# Reading a thioesterase minibinder, mutation by mutation

The target is a thioesterase superfamily protein from Rhodobacterales, and the sequence used here may be a single domain of it.

Target sequence: MYPFIRQFKSIWSAKRQSPLSILDVHVSQHRCWPHDLDMYLEMNNGRVLTMLDLGRYGLAVRAGLIKMLARERWGLAVAGATTRYRKRIRPFAKFEMRTRCIGWDDKFLYMEQTIWLGEECAFQGLLRTCLTDRNGIVSTQRSLAAYGADPTSPPLPAWVQAWIDADAVRPWPPERPGPR

The site is mostly helical. It takes in a stretch near the target's N terminus, from F4 to R16, further helical residues between D53 and L69, a bit of strand at G75 and L76, and a few loop residues.

The starting minibinder, 67 residues long: GEDEFERRFDELLEEIVAEMSPENAAEFRRAARVTAAEFPSFSDEELLDALRASGGAVLLRLRLENQ

A model of the two together, with the target as the first chain:
Amino acid sequence: MYPFIRQFKSIWSAKRQSPLSILDVHVSQHRCWPHDLDMYLEMNNGRVLTMLDLGRYGLAVRAGLIKMLARERWGLAVAGATTRYRKRIRPFAKFEMRTRCIGWDDKFLYMEQTIWLGEECAFQGLLRTCLTDRNGIVSTQRSLAAYGADPTSPPLPAWVQAWIDADAVRPWPPERPGPR
Amino acid sequence: GEDEFERRFDELLEEIVAEMSPENAAEFRRAARVTAAEFPSFSDEELLDALRASGGAVLLRLRLENQ
Repeated sequence: MYPFIRQFKSIWSAKRQSPLSILDVHVSQHRCWPHDLDMYLEMNNGRVLTMLDLGRYGLAVRAGLIKMLARERWGLAVAGATTRYRKRIRPFAKFEMRTRCIGWDDKFLYMEQTIWLGEECAFQGLLRTCLTDRNGIVSTQRSLAAYGADPTSPPLPAWVQAWIDADAVRPWPPERPGPR
Repeated sequence: GEDEFERRFDELLEEIVAEMSPENAAEFRRAARVTAAEFPSFSDEELLDALRASGGAVLLRLRLENQ
């Protein structure tokens, strides 16, 4: 069952806010509820990733991406992520999420998403995202042109480029490990 | 008036859910009405625009799951 109510609330709250460019920071407010908890009574690591969707929807609304994707009949996919979990998100905690596109290469838009408990960062994620049509990945040259933006990416942070470089040498498919 | 808004809201809602499974359509309709009650400060046009945005996002996600 898809959780439409959380998605609607995120999108509808974003509609109250001023328009953004995709490179601007979308700030959203959330709360940890009992159904978000794991067996250790803290927000489940997988649920954190689910909450990130809400931030990206909000940015996409404010930046006009939802309208563009619907017009072009394009999809949006997450092709990969790297994450750092640093603080527990406890029951009923309010937390702030910050979502932005930090740059792109020929195929992927790189989304940074962070979660804050007051002044403390609890989570950082870097998501490799892409736009898709029925033929596969839509190049960022095509997608930025359809969006009406300069196709030139801002410089990617050095650590992001290092992650991209490391991923480029990973074999696919991976070797299938035997039981022994 | 209110009757006109309700007709416009329901018409847009049914347009959005027309391509959904019956289960997803029922959940989308319920979520739209519950959420609208939580945003009483929205004007009629803001409510319709927000519903369009939610519809666009949901259809985008459903297409990804079907690829």

None of these binders has been made or tested, so every structure and outcome below is computed rather than measured. Each design mutates the best sequence so far, the incumbent, and is compared with it. The first incumbent is the starting binder, which has no reliable predicted position on the target.

## 1. T to V at position 35

The binder's T35 sits in helix 2, with no contacts that can be assigned. Does valine give the target a stronger partner than the incumbent?

Prediction: No, a weaker one.

Valine keeps threonine's branched shape but trades its hydroxyl for a methyl group. The hydroxyl may matter, though neither version is placed well enough to show how. T35 stays.

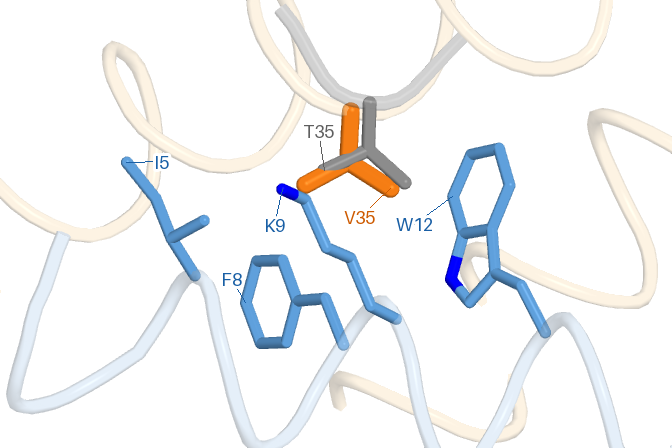
T to V at position 35 beside target I5, F8, K9 and W12, with the old side chain in gray, the new one in orange and target residues in blue. These views use one predicted model apiece and draw its polar contacts as dashes; a bond that most other predictions lack is treated as absent in the text.

## 2. N to F at position 24

Earlier in the binder's helix 2, the small, polar N24 also has no known partners. Would a phenylalanine variant bind more weakly or more strongly?

Prediction: Probably neither; roughly equal.

Even with an extra aromatic ring, the binder finds no settled position, and the mutation is dropped.

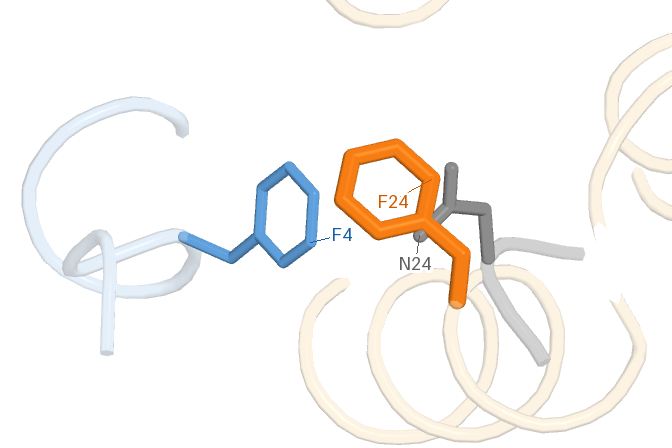
N to F at position 24, with target F4.

## 3. T to L at position 35 and F to L at position 42

This design puts leucine both in the binder's helix 2 and in the loop after it. Neither old residue has dependable contacts. What is the verdict on the pair?

Prediction: Detrimental.

Placement is still uncertain. Losing the threonine again accompanies a decline, but losing the ring of F42 could equally be responsible. Both original residues stay.

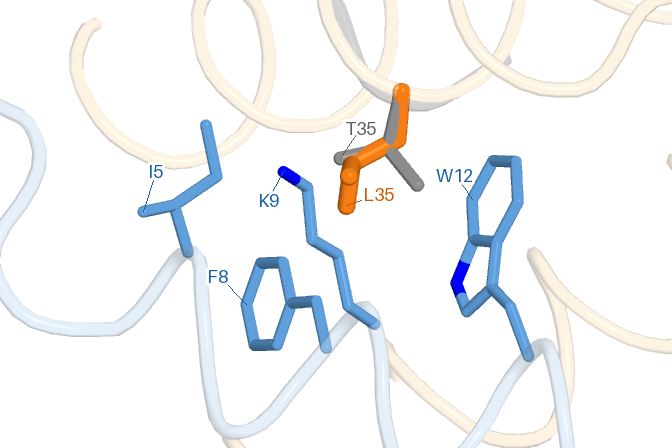
T to L at position 35, with target I5, F8, K9 and W12.

## 4. L to Y at position 64

L64 lies in a loop near the binder's C terminus, its contacts unresolved. Does the larger, partly polar tyrosine make this binder stickier?

Prediction: No, about equally sticky.

There is no trustworthy complex to interpret, and the starting binder remains the incumbent.

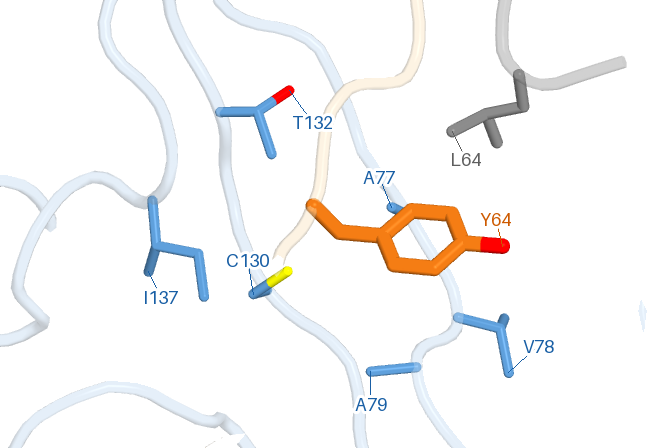
L to Y at position 64, with the old binder laid onto the new pose beside target A77, V78, A79, C130, T132 and I137.

## 5. T to E at position 35 and L to Y at position 47

The binder gains a negative charge in helix 2 and a ring in helix 3, replacing residues with no established contacts. Does the target get a stronger partner?

Prediction: No, a weaker one.

Without a reliable structure or a separate test of each mutation, the cause stays open, and neither is kept. Still, the valine, leucine and glutamate designs all lose ground, which suggests that threonine suits position 35.

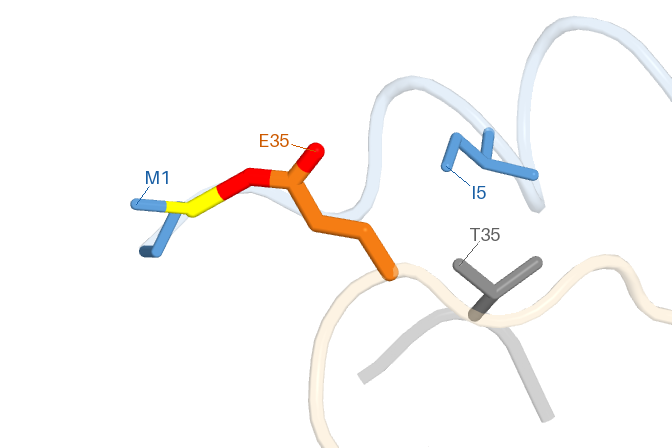
T to E at position 35, with the old binder laid onto the new pose beside target M1 and I5.

## 6. S to D at position 41 and L to K at position 47

The binder's S41 is in the loop between helices 2 and 3, and L47 is just beyond it. Neither has defined partners. With both made charged, would binding be weaker or stronger?

Prediction: Much stronger, most likely.

The binder now takes a definite position. Its D41 forms a salt bridge with target R16, and its K47 rests against target W12. Lysine plausibly suits tryptophan because its long carbon chain can lie along the ring while its charged tip stays in water. This comparison cannot divide the credit, and both mutations enter the new incumbent.

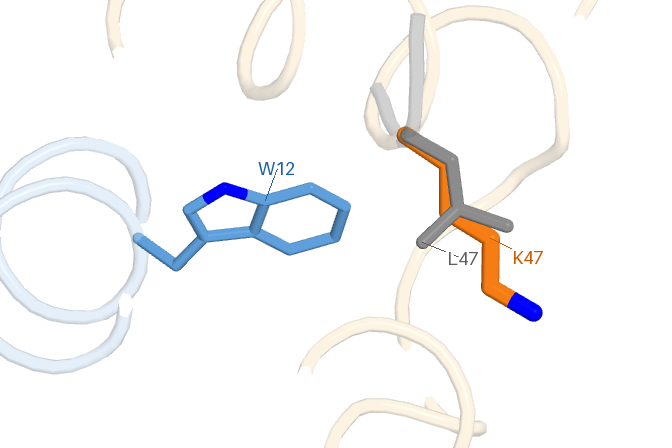
L to K at position 47, with target W12.

## 7. L to F at position 51

In helix 3, the binder's L51 just grazes target F8 and W12. What is the verdict on phenylalanine here?

Prediction: Strongly detrimental.

The binder no longer has a clear placement. A light contact need not mean spare room, and the rigid ring may crowd the target's aromatics or disturb the binder's own packing. L51 stays.

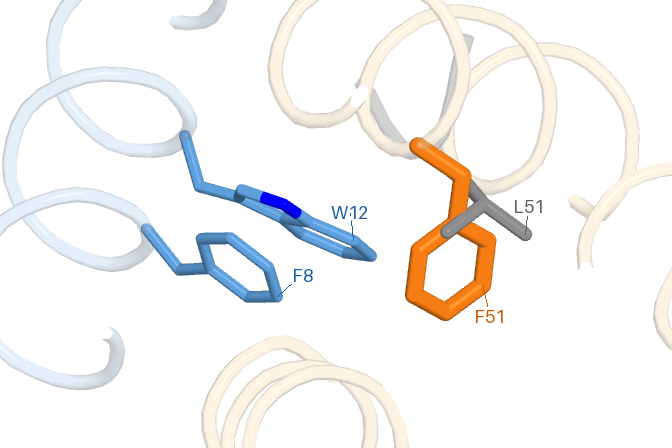
L to F at position 51, with target F8 and W12.

## 8. F to W at position 39 and D to E at position 49

The binder's loop residue F39 lies against target W12, S13 and R16, while D49 in helix 3 makes a salt bridge with target K15. Does enlarging both make the binder stickier?

Prediction: No, far less sticky.

The modelled complex becomes unreliable. Each mutation preserves chemical character, so the likely problem is fit: either the ring is too broad or the acid reaches too far, or both. The pair is discarded.

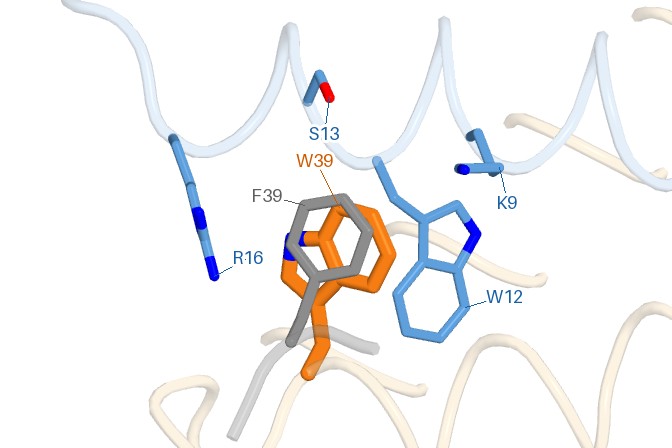
F to W at position 39, with target K9, W12, S13 and R16.

## 9. R to K at position 30 and R to V at position 61

The binder's R30, in helix 2, brushes target I5, and its R61, in helix 3, brushes target Y57. Does replacing these arginines give the target a stronger partner?

Prediction: No, an equivalent one.

V61 packs against target Y57, while K30 makes no lasting contact. Elsewhere, binder V34 loses its packing with target I5, and the backbone of binder A50 loses its hydrogen bond to target W12. Gains and losses may simply cancel, and the incumbent stands.

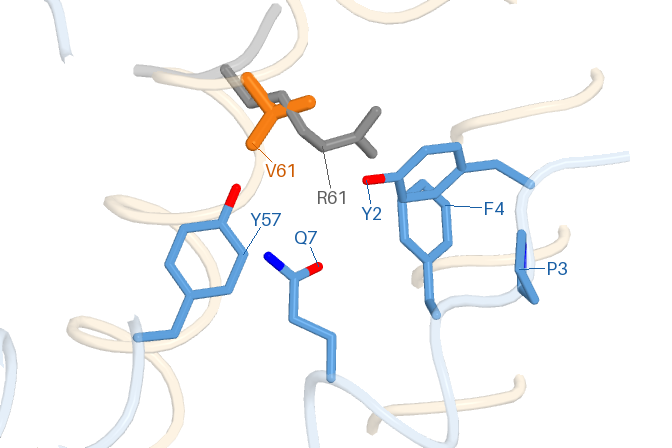
R to V at position 61, with target Y2, P3, F4, Q7 and Y57.

## 10. F to V at position 28

F28, in the binder's helix 2, leans on target F8. Would the smaller valine bind more weakly or more strongly?

Prediction: Stronger by a wide margin, most likely.

V28 touches both F4 and F8 of the target. New packing appears elsewhere too: binder E38 with target K9, binder A53 with target V61, and binder S54 with target I11. A compact hydrophobic side chain seems to let both helices seat better than the ring does. This design becomes the incumbent.

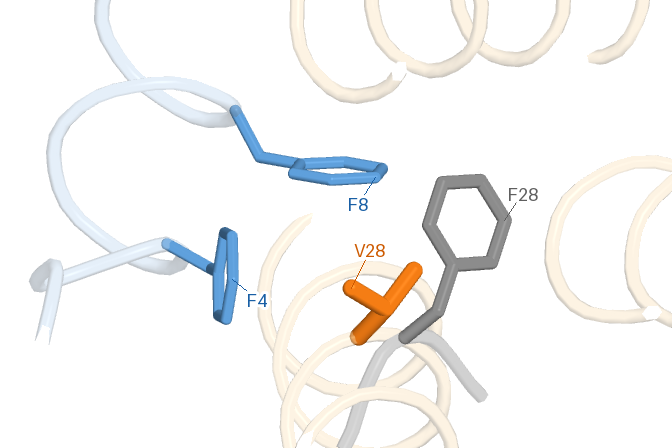
F to V at position 28, with target F4 and F8.

## 11. L to A at position 60

Late in helix 3, the binder's L60 packs against target L69 and G75. Does trimming it to alanine make the binder stickier?

Prediction: Yes, stickier.

The backbone of A60 now hydrogen bonds to the backbone of target L76, probably because the shorter side chain lets the main chains approach. The predicted gain comes despite lost packing between binder N24 and target F4, binder V34 and target I5, and binder L64 and target L76. A60 is carried forward.

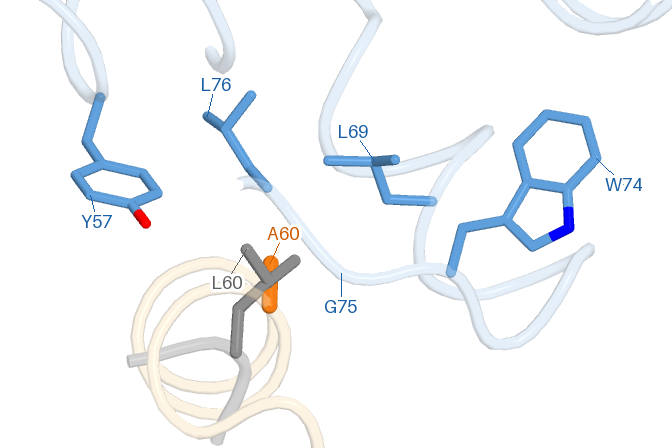
L to A at position 60, with target Y57, L69, W74, G75 and L76.

## 12. V to E at position 28

The binder's V28 nestles against target F4 and F8 from helix 2. What is the verdict on glutamate in its place?

Prediction: Severely detrimental.

The binder can no longer be placed with confidence. Two phenyl rings offer little to compensate a carboxylate for leaving water, so this position appears to need a residue that is nonpolar as well as compact. V28 stays.

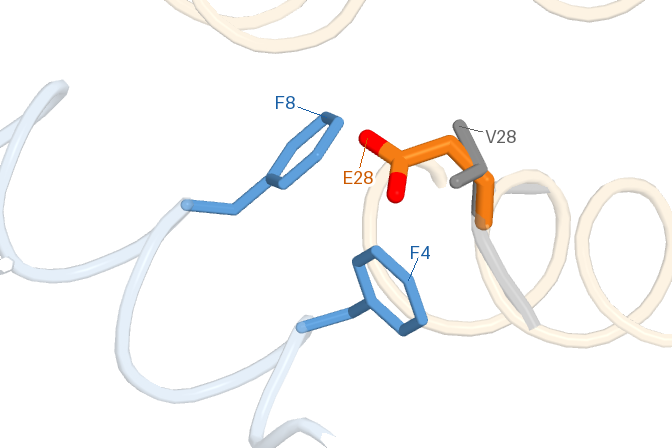
V to E at position 28, with the variant laid onto the earlier design's pose beside target F4 and F8.

## 13. K to L at position 47

The binder's K47, in helix 3, lies against target W12. Does restoring leucine, with D41 still present, give the target a stronger partner?

Prediction: No, a much weaker one.

The well-defined complex disappears. This reversal isolates position 47: the lysine matters in this incumbent, and D41 cannot make up for its absence. Since leucine also offers a hydrophobic surface, lysine's reach or charge is the likely difference, perhaps through attraction to the face of the tryptophan ring. K47 is retained.

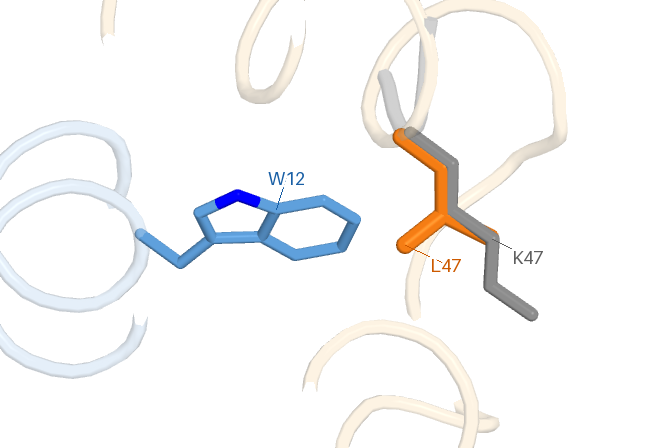
K to L at position 47, with the variant laid onto the earlier design's pose beside target W12.

## 14. G to M at position 56 and N to W at position 66

The binder's G56, in helix 3, only skims target I66, and its N66, in the terminal loop, has no regular partner. Would two large side chains make binding weaker or stronger?

Prediction: Probably neither; about the same.

M56 packs against target I66, K67 and A70, while binder W66 finds no consistent contact. The backbone hydrogen bond between binder A60 and target L76 is lost, which may offset the added packing. Neither mutation is kept.

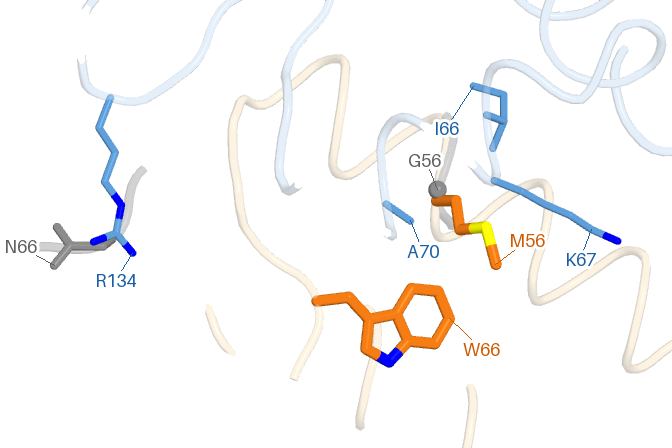
G to M at position 56 and N to W at position 66, with target I66, K67, A70 and R134.

## 15. A to M at position 53

A53, in the binder's helix 3, sits against target V61. What is the verdict on the longer methionine?

Prediction: Highly detrimental.

M53 reaches target I11, Y57, I66 and L69, but the binder now sits differently. Methionine probably cannot fit where alanine does, so its contacts come at the cost of the overall arrangement. A53 stays.

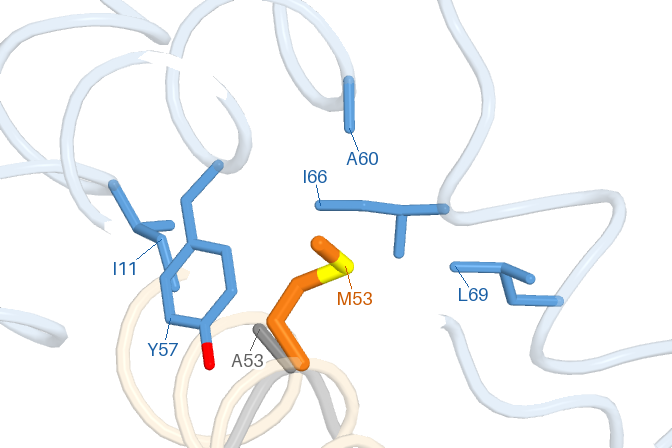
A to M at position 53, with the old binder laid onto the new pose beside target I11, Y57, A60, I66 and L69.

## What this target wants from a binder

The best overall is design 11, predicted to bind far better than the start and with a confidently modelled interface. It carries F to V at position 28, S to D at position 41, L to K at position 47 and L to A at position 60.

Final sequence: GEDEFERRFDELLEEIVAEMSPENAAEVRRAARVTAAEFPDFSDEEKLDALRASGGAVLARLRLENQ

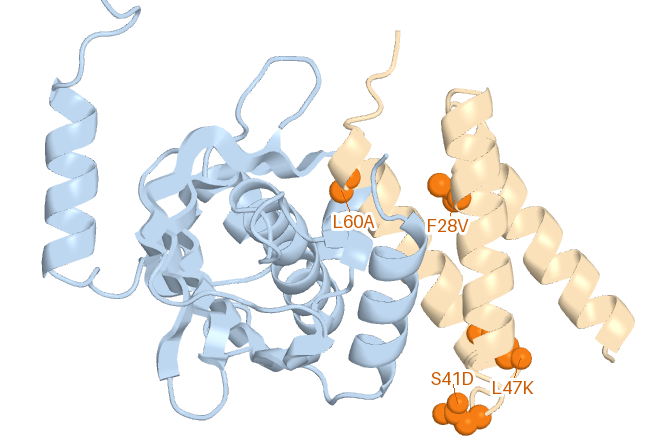
The whole final complex, with the target in pale blue, the binder in pale orange and side chains that differ from the start as orange spheres.

The predictions favor compact side chains against the target's aromatic residues. Binder V28, A31 and V58 cover target F4 and F8, while binder T35 lies against target F8, K9 and W12. That tryptophan is the hub: the binder's F39, F42 and K47 pack around it, and both S54 and the backbone of A50 hydrogen bond to it. At position 47, lysine is strongly preferred to leucine.

Around this core, the favored design matches charges. Binder E38, D41 and D49 pair with target K9, R16 and K15 respectively, and binder R61 pairs with target D53, though no design isolates any one bridge. Along helix 3, the predictions favor alanine at position 53, against target V61, and at position 60, where the backbone meets target L76.

They argue against a ring or a negative charge at binder position 28, extra bulk at 51, 53 or 60, enlarging 39 and 49 together, and replacing T35. On this site, a close fit is predicted to count for more than a bigger side chain with more neighbors.